# Binder mutations against a Clostridium chagasin domain protein

The target is the proteinase inhibitor I42 chagasin domain-containing protein from Clostridium.

Target sequence: MNISLEGNPIASCGWEYSTKTDGIINEDYDEYITNNNGLYGSGGIYTWKFLALKEGTTEITFRYSQPWEKEKVYEIKTYICTVDKELNIFIKEKYLVILLYI

Starting minibinder: GLVRVTIPTDENGNDRVRVLFAEPGLTDKQKDRKIDKVIDIVVKILKKRGIKEATFEFIFPDGVIKTEFVIVN

The two are predicted to dock like this:
Amino acid sequence: MNISLEGNPIASCGWEYSTKTDGIINEDYDEYITNNNGLYGSGGIYTWKFLALKEGTTEITFRYSQPWEKEKVYEIKTYICTVDKELNIFIKEKYLVILLYI
Amino acid sequence: GLVRVTIPTDENGNDRVRVLFAEPGLTDKQKDRKIDKVIDIVVKILKKRGIKEATFEFIFPDGVIKTEFVIVN
């Protein structure tokens, strides 16, 4: 099961995630693919692949920030993740939170 | 000041775009100016998500609450 989010690591912002409940899913891998033309600062797509470990429900919260100023979060995305008895993963986006400093 | 914007991601979630302002002491004119700025920013996001309209709820530290219906085009 994959989650993909837009980002721009050249602008020094990136996505970090946490889970509400451990042991339900685990990260297999992640990758960042730049948007097409190779221009500096053009951005790209972060992708995480998750594997089911055990039946249950958890939440995955992604936070977009600069690594040296993590308390200044610009965007929060939360997903509800449910794993059934057959280890099928179902995901639903819960909320998008934007933090503006204006 | 910090502004926290919560956007519902499906029709079964929160029906309104909820905007919480942390900055105290804004005049009515300053509130209106910040409301317009937030709407401009958030409308761009709603467009990318294919959302055609939204009700915004703006909440200030002094307890003032303003509601606006916005058409996204």

All structures and binding effects described here are computed predictions, not laboratory measurements.

## Step 1

Q: True or false: V3→R/P8→W/K48→R changes the starting binder's predicted binding very little?

A: False; predicted binding improves. On the binder's first strand, R3 keeps valine's backbone hydrogen bond to target L100 and its contact with I102, and adds packing against L100. W8 reaches target Y95, where proline had no lasting contact. Helix position 48 stays unengaged. The added packing may explain the gain, and this design becomes the running best.

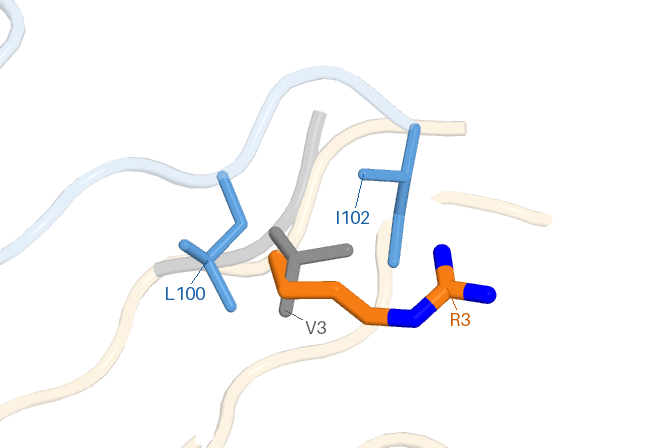
V3→R beside target L100 and I102, with the old side chain gray, the new one orange and target residues blue. Dashes in these pictures mark polar contacts in a single prediction; a bond that most other predictions lack is treated as absent in the text.

## Step 2

Q: In the computational model, does L2→M/R3→V tighten or loosen the complex?

A: It loosens the modelled complex. In the binder's opening loop, M2 keeps leucine's contact with target Y101 but loses L99, while V3 gives up packing against target L100. Either loss could be responsible. The running best stands.

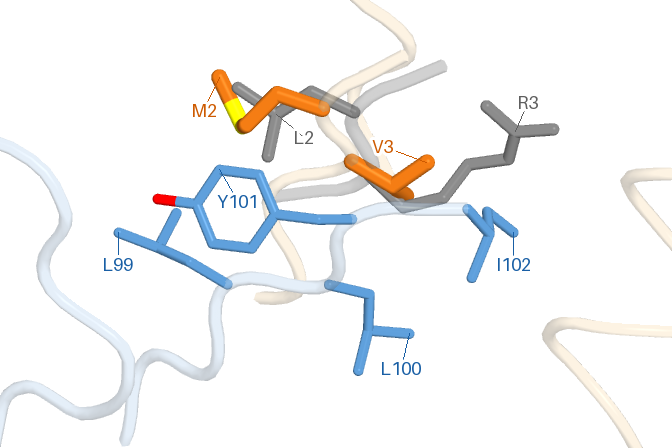
L2→M/R3→V near target L99, L100, Y101 and I102.

## Step 3

Q: Say we put L2→P/R49→H into the binder. Gain, loss, or no real change in predicted binding?

A: A large predicted gain. P2 keeps leucine's contacts. On the binder's helix, R49 formed a salt bridge with target E93 but sat near the like-charged K77. H49 keeps the contact with target L96, packs against W15 and hydrogen-bonds to E75, and its mostly neutral ring plausibly eases the repulsion. Binder R48 now touches target E6 and forms a salt bridge with E75, although binder R3 loses its packing. Both mutations carry forward.

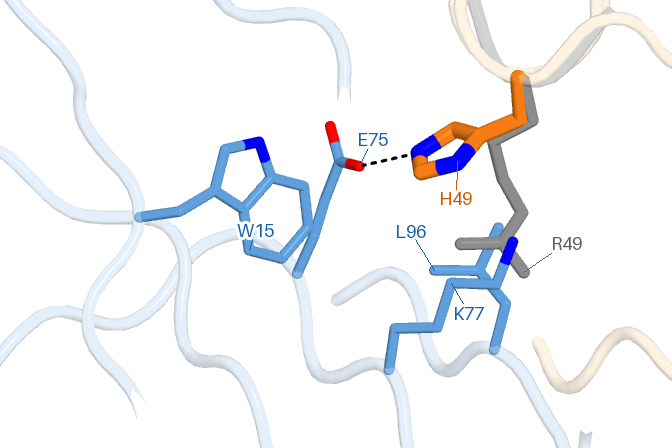
R49→H among target W15, E75, K77 and L96, with the old binder laid onto the new pose.

## Step 4

Q: Could you tell me whether R3→V/T6→E/R48→E is expected to improve or spoil binding?

A: It is expected to spoil it badly. No reliable bound arrangement emerges, so the new contacts are unknown. Binder T6 only grazed the target, whereas R48 paired with target E75, making repulsion from the new E48 a plausible cause. The running best stands.

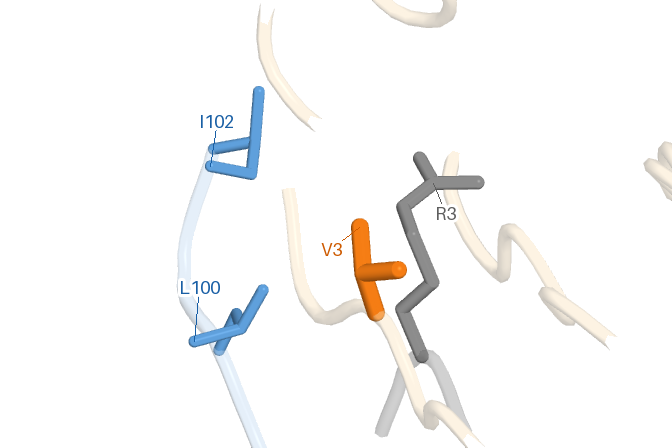
R3→V beside target L100 and I102.

## Step 5

Q: In brief, what is the predicted binding consequence of K44→P/I51→Y?

A: Enhanced binding in the model. Neither original residue contacts the target consistently. P44 in the helix does not either, and Y51 in a loop only brushes target E93 and L96, so direct contacts explain little. Binder R48 gains a hydrogen bond to the target's E6 backbone and packing against N8, perhaps because the helix shifts. Both mutations join the running best.

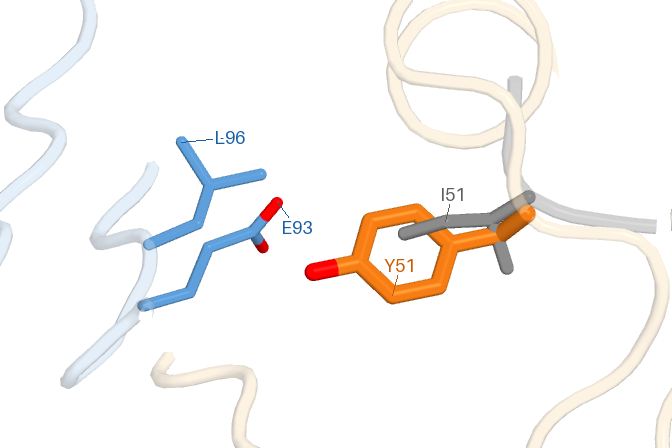
I51→Y near target E93 and L96.

## Step 6

Q: Which word fits the predicted binding of V5→F/H49→D: stronger or weaker?

A: Much weaker, with no dependable complex predicted. Strand residue V5 bonded to the target's I98 backbone and lay against L100, where phenylalanine may be too bulky. D49 would also bring a negative charge toward target E75. Neither mutation is kept.

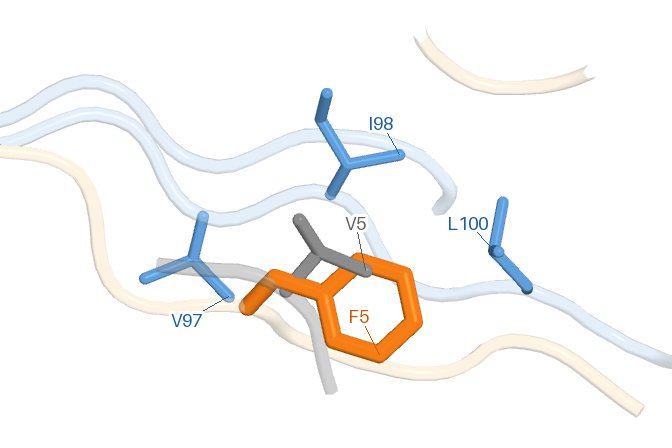
V5→F near target V97, I98 and L100, with the variant laid onto the earlier design's pose.

## Step 7

Q: True or false: compared with the running best, P2→L/T6→H/H49→K changes predicted binding very little?

A: False; predicted binding deteriorates sharply. L2 retains proline's contacts, and H6 rests against target V97. K49 forms a salt bridge with target E75 but loses W15, while binder R48 lets go of target E6 and N8. The salt bridge seems a poor trade for the histidine ring, perhaps because target K77 is also positive. The variant is dropped.

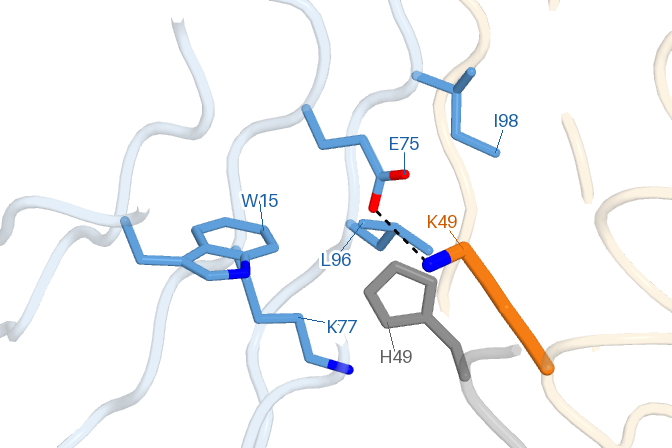
H49→K among target W15, E75, K77, L96 and I98.

## Step 8

Q: Does R48→S/H49→F tighten or loosen the modelled complex?

A: It loosens it in the model. The short S48 only grazes target E6, forfeiting arginine's hydrogen bond and salt bridge. F49 still packs against target W15 and L96 but cannot hydrogen-bond to E75. These polar contacts probably matter, and the running best stands.

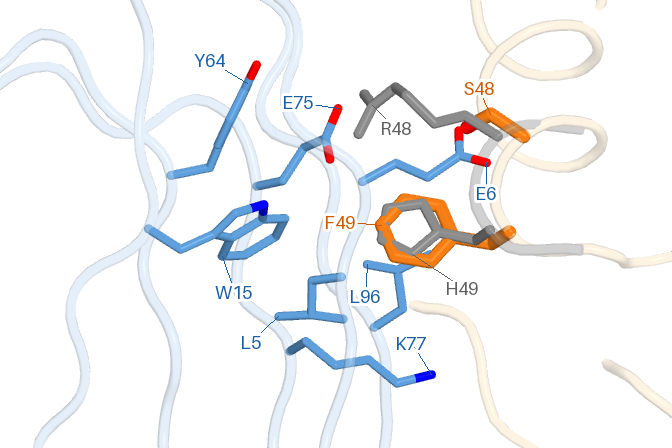
R48→S/H49→F near target E6, W15, Y64, E75 and L96.

## Step 9

Q: Say the binder carries V5→W/H49→I. Gain, loss, or no real change in predicted binding?

A: A large predicted loss, and the binder cannot be placed with confidence. Tryptophan may crowd valine's place beside target I98 and L100, while isoleucine cannot replace histidine's hydrogen bond to target E75. Neither is kept.

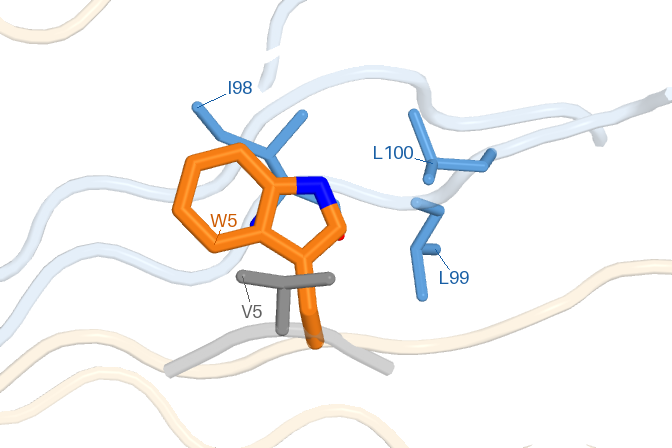
V5→W beside target I98, L99 and L100.

## Step 10

Q: Would you expect R3→E/V5→F/I45→Y to improve or spoil binding?

A: It is predicted to spoil it severely, leaving no trustworthy structure to inspect. Previously, binder R3 and V5 paired with the target's strand, and helix residue I45 lay against target I98. Two new aromatic rings might overcrowd that region, though the charge reversal could also contribute. The running best stands.

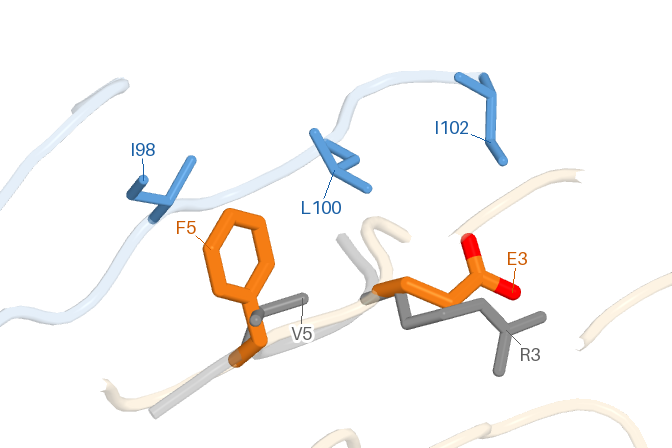
R3→E/V5→F near target I98, L100 and I102.

## Step 11

Q: How would you summarise the predicted effect of P2→L/I7→Y/I41→L?

A: Essentially unaltered binding in the model. L2 still touches target L99 and Y101. On the strand, Y7 keeps the backbone bond and packing with target L96 but loses I98. On the helix, L41 keeps target L100 but loses I102. Gains elsewhere, including binder W8 against target Y95, may compensate. The running best is retained.

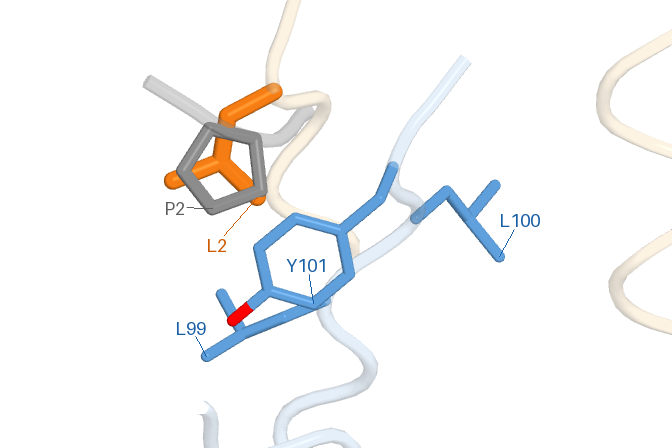
P2→L beside target L99, L100 and Y101.

## Step 12

Q: Stronger or weaker: which describes the predicted binding of I7→F/R48→L?

A: Far weaker, with no reliable complex predicted. Leucine cannot reproduce arginine's polar bonds to target E6 and E75. Since step 11 tolerates an aromatic ring at binder position 7, R48→L is the likelier cause, though it is not isolated. Both are discarded.

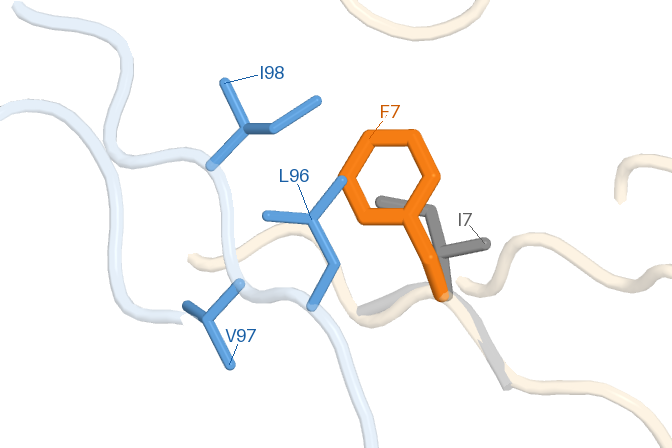
I7→F near target L96, V97 and I98, with the variant laid onto the earlier design's pose.

## Step 13

Q: True or false: R3→V/R48→Y leaves predicted binding close to that of the running best?

A: False; predicted binding deteriorates greatly. V3 keeps its backbone bond and adds contact with target I102. Y48 still touches target E6 but loses the hydrogen bond there, the N8 contact and the E75 salt bridge. This again suggests that arginine's reach and charge matter. Neither mutation is kept.

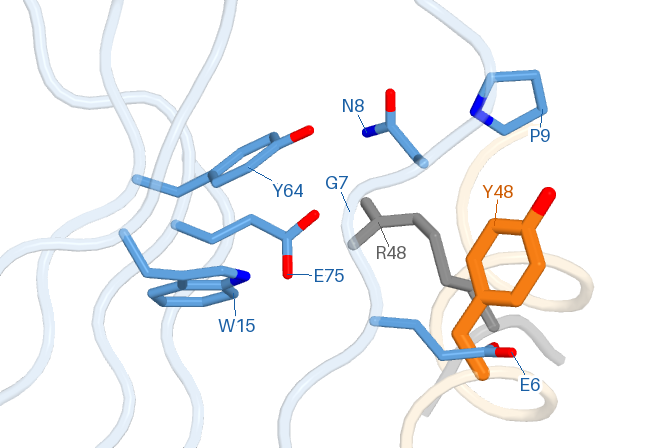
R48→Y near target E6, N8, W15, Y64 and E75.

## Step 14

Q: In the model, does P2→Y/R4→W/I45→Y tighten or loosen the complex?

A: It loosens the modelled complex considerably. Y2 keeps proline's contacts, strand residue W4 adds target I98 to V97 and L99, and Y45 adds target E75 and L100 to I98. Binder R48 loses target N8, but the contacts hardly explain so large a drop; the bulky rings may strain the fit. The running best stands.

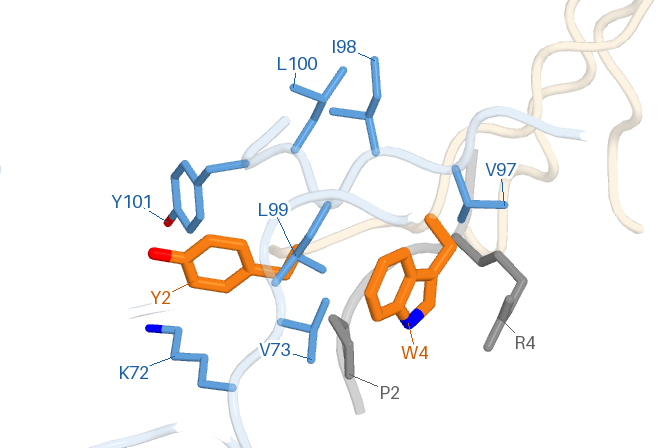
P2→Y/R4→W near target V97, I98, L99 and Y101.

## Step 15

Q: Say we introduce I41→V/H49→Y. Gain, loss, or no real change in predicted binding?

A: A predicted loss. The smaller V41 keeps target L100 but loses I102. Y49 preserves the hydrogen bond to target E75 and packing against L96, yet misses W15. Binder R48 also loses its bond to the target's E6 backbone. Any of these losses could contribute, and the variant is dropped.

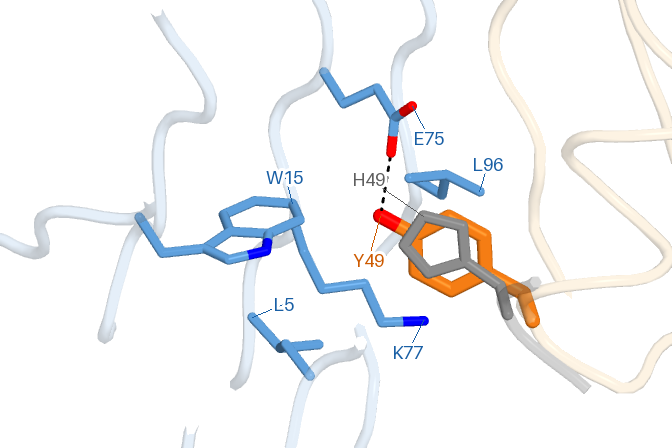
H49→Y among target L5, W15, E75, K77 and L96.

## Step 16

Q: Could you say whether R4→M/L46→H/H49→M is predicted to improve or spoil binding?

A: It is predicted to spoil it badly. M4 packs against target V97 and L99 as arginine did. Helix residue H46 loses leucine's light touch on target L96 and I98. M49 retains only target L96, giving up W15 and E75, which plausibly accounts for part of the drop. None is kept.

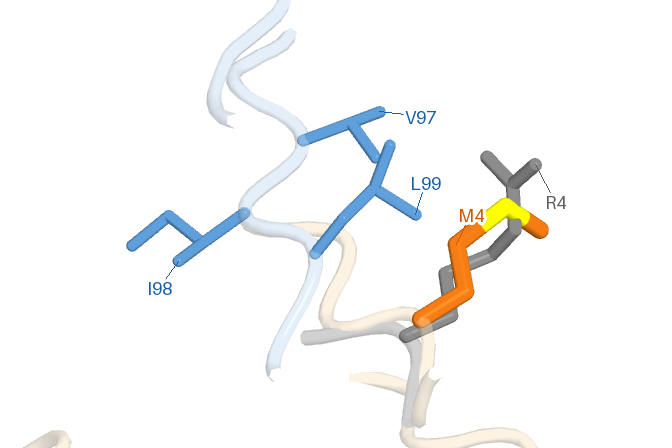
R4→M beside target V97, I98 and L99.

## What the predictions favor

The best design overall comes from step 5 and carries L2→P/V3→R/P8→W/K44→P/K48→R/R49→H/I51→Y. It has a confidently modelled interface and is predicted to bind far better than the start.

Final sequence: GPRRVTIWTDENGNDRVRVLFAEPGLTDKQKDRKIDKVIDIVVPILKRHGYKEATFEFIFPDGVIKTEFVIVN

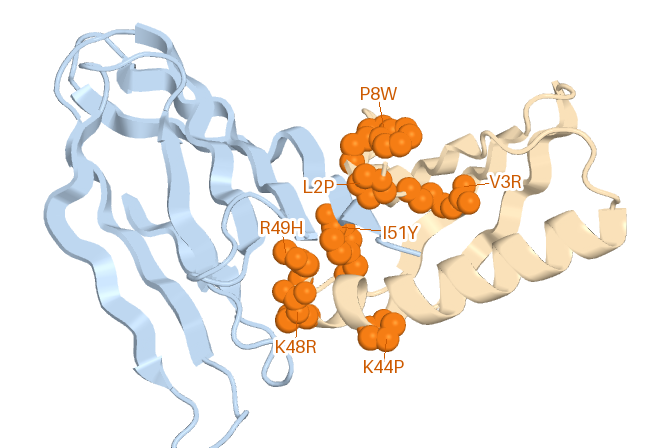
The whole final complex, with the target pale blue, the binder pale orange and side chains that differ from the start as orange spheres.

Every step combines mutations, so preferences at single positions are inferences. The predictions favor a binder strand whose positions 3, 5 and 7 form backbone hydrogen bonds with target L100, I98 and L96. Binder P2 and R4 cover target V97, L99 and Y101 between them, while the aliphatic binder residues V5, I7, I41 and I45 cover target L96, I98, L100 and I102.

On the binder's helix, they favor arginine at 48, long and charged enough to engage target E6, N8 and E75. At 49 they favor histidine, the only residue seen to combine packing against target W15 with a hydrogen bond to E75.

The predictions argue against replacing either of those residues, placing aromatic rings at binder positions 5 or 45, or exchanging binder R3 for valine or glutamate. Every variant that does so fares worse in the model.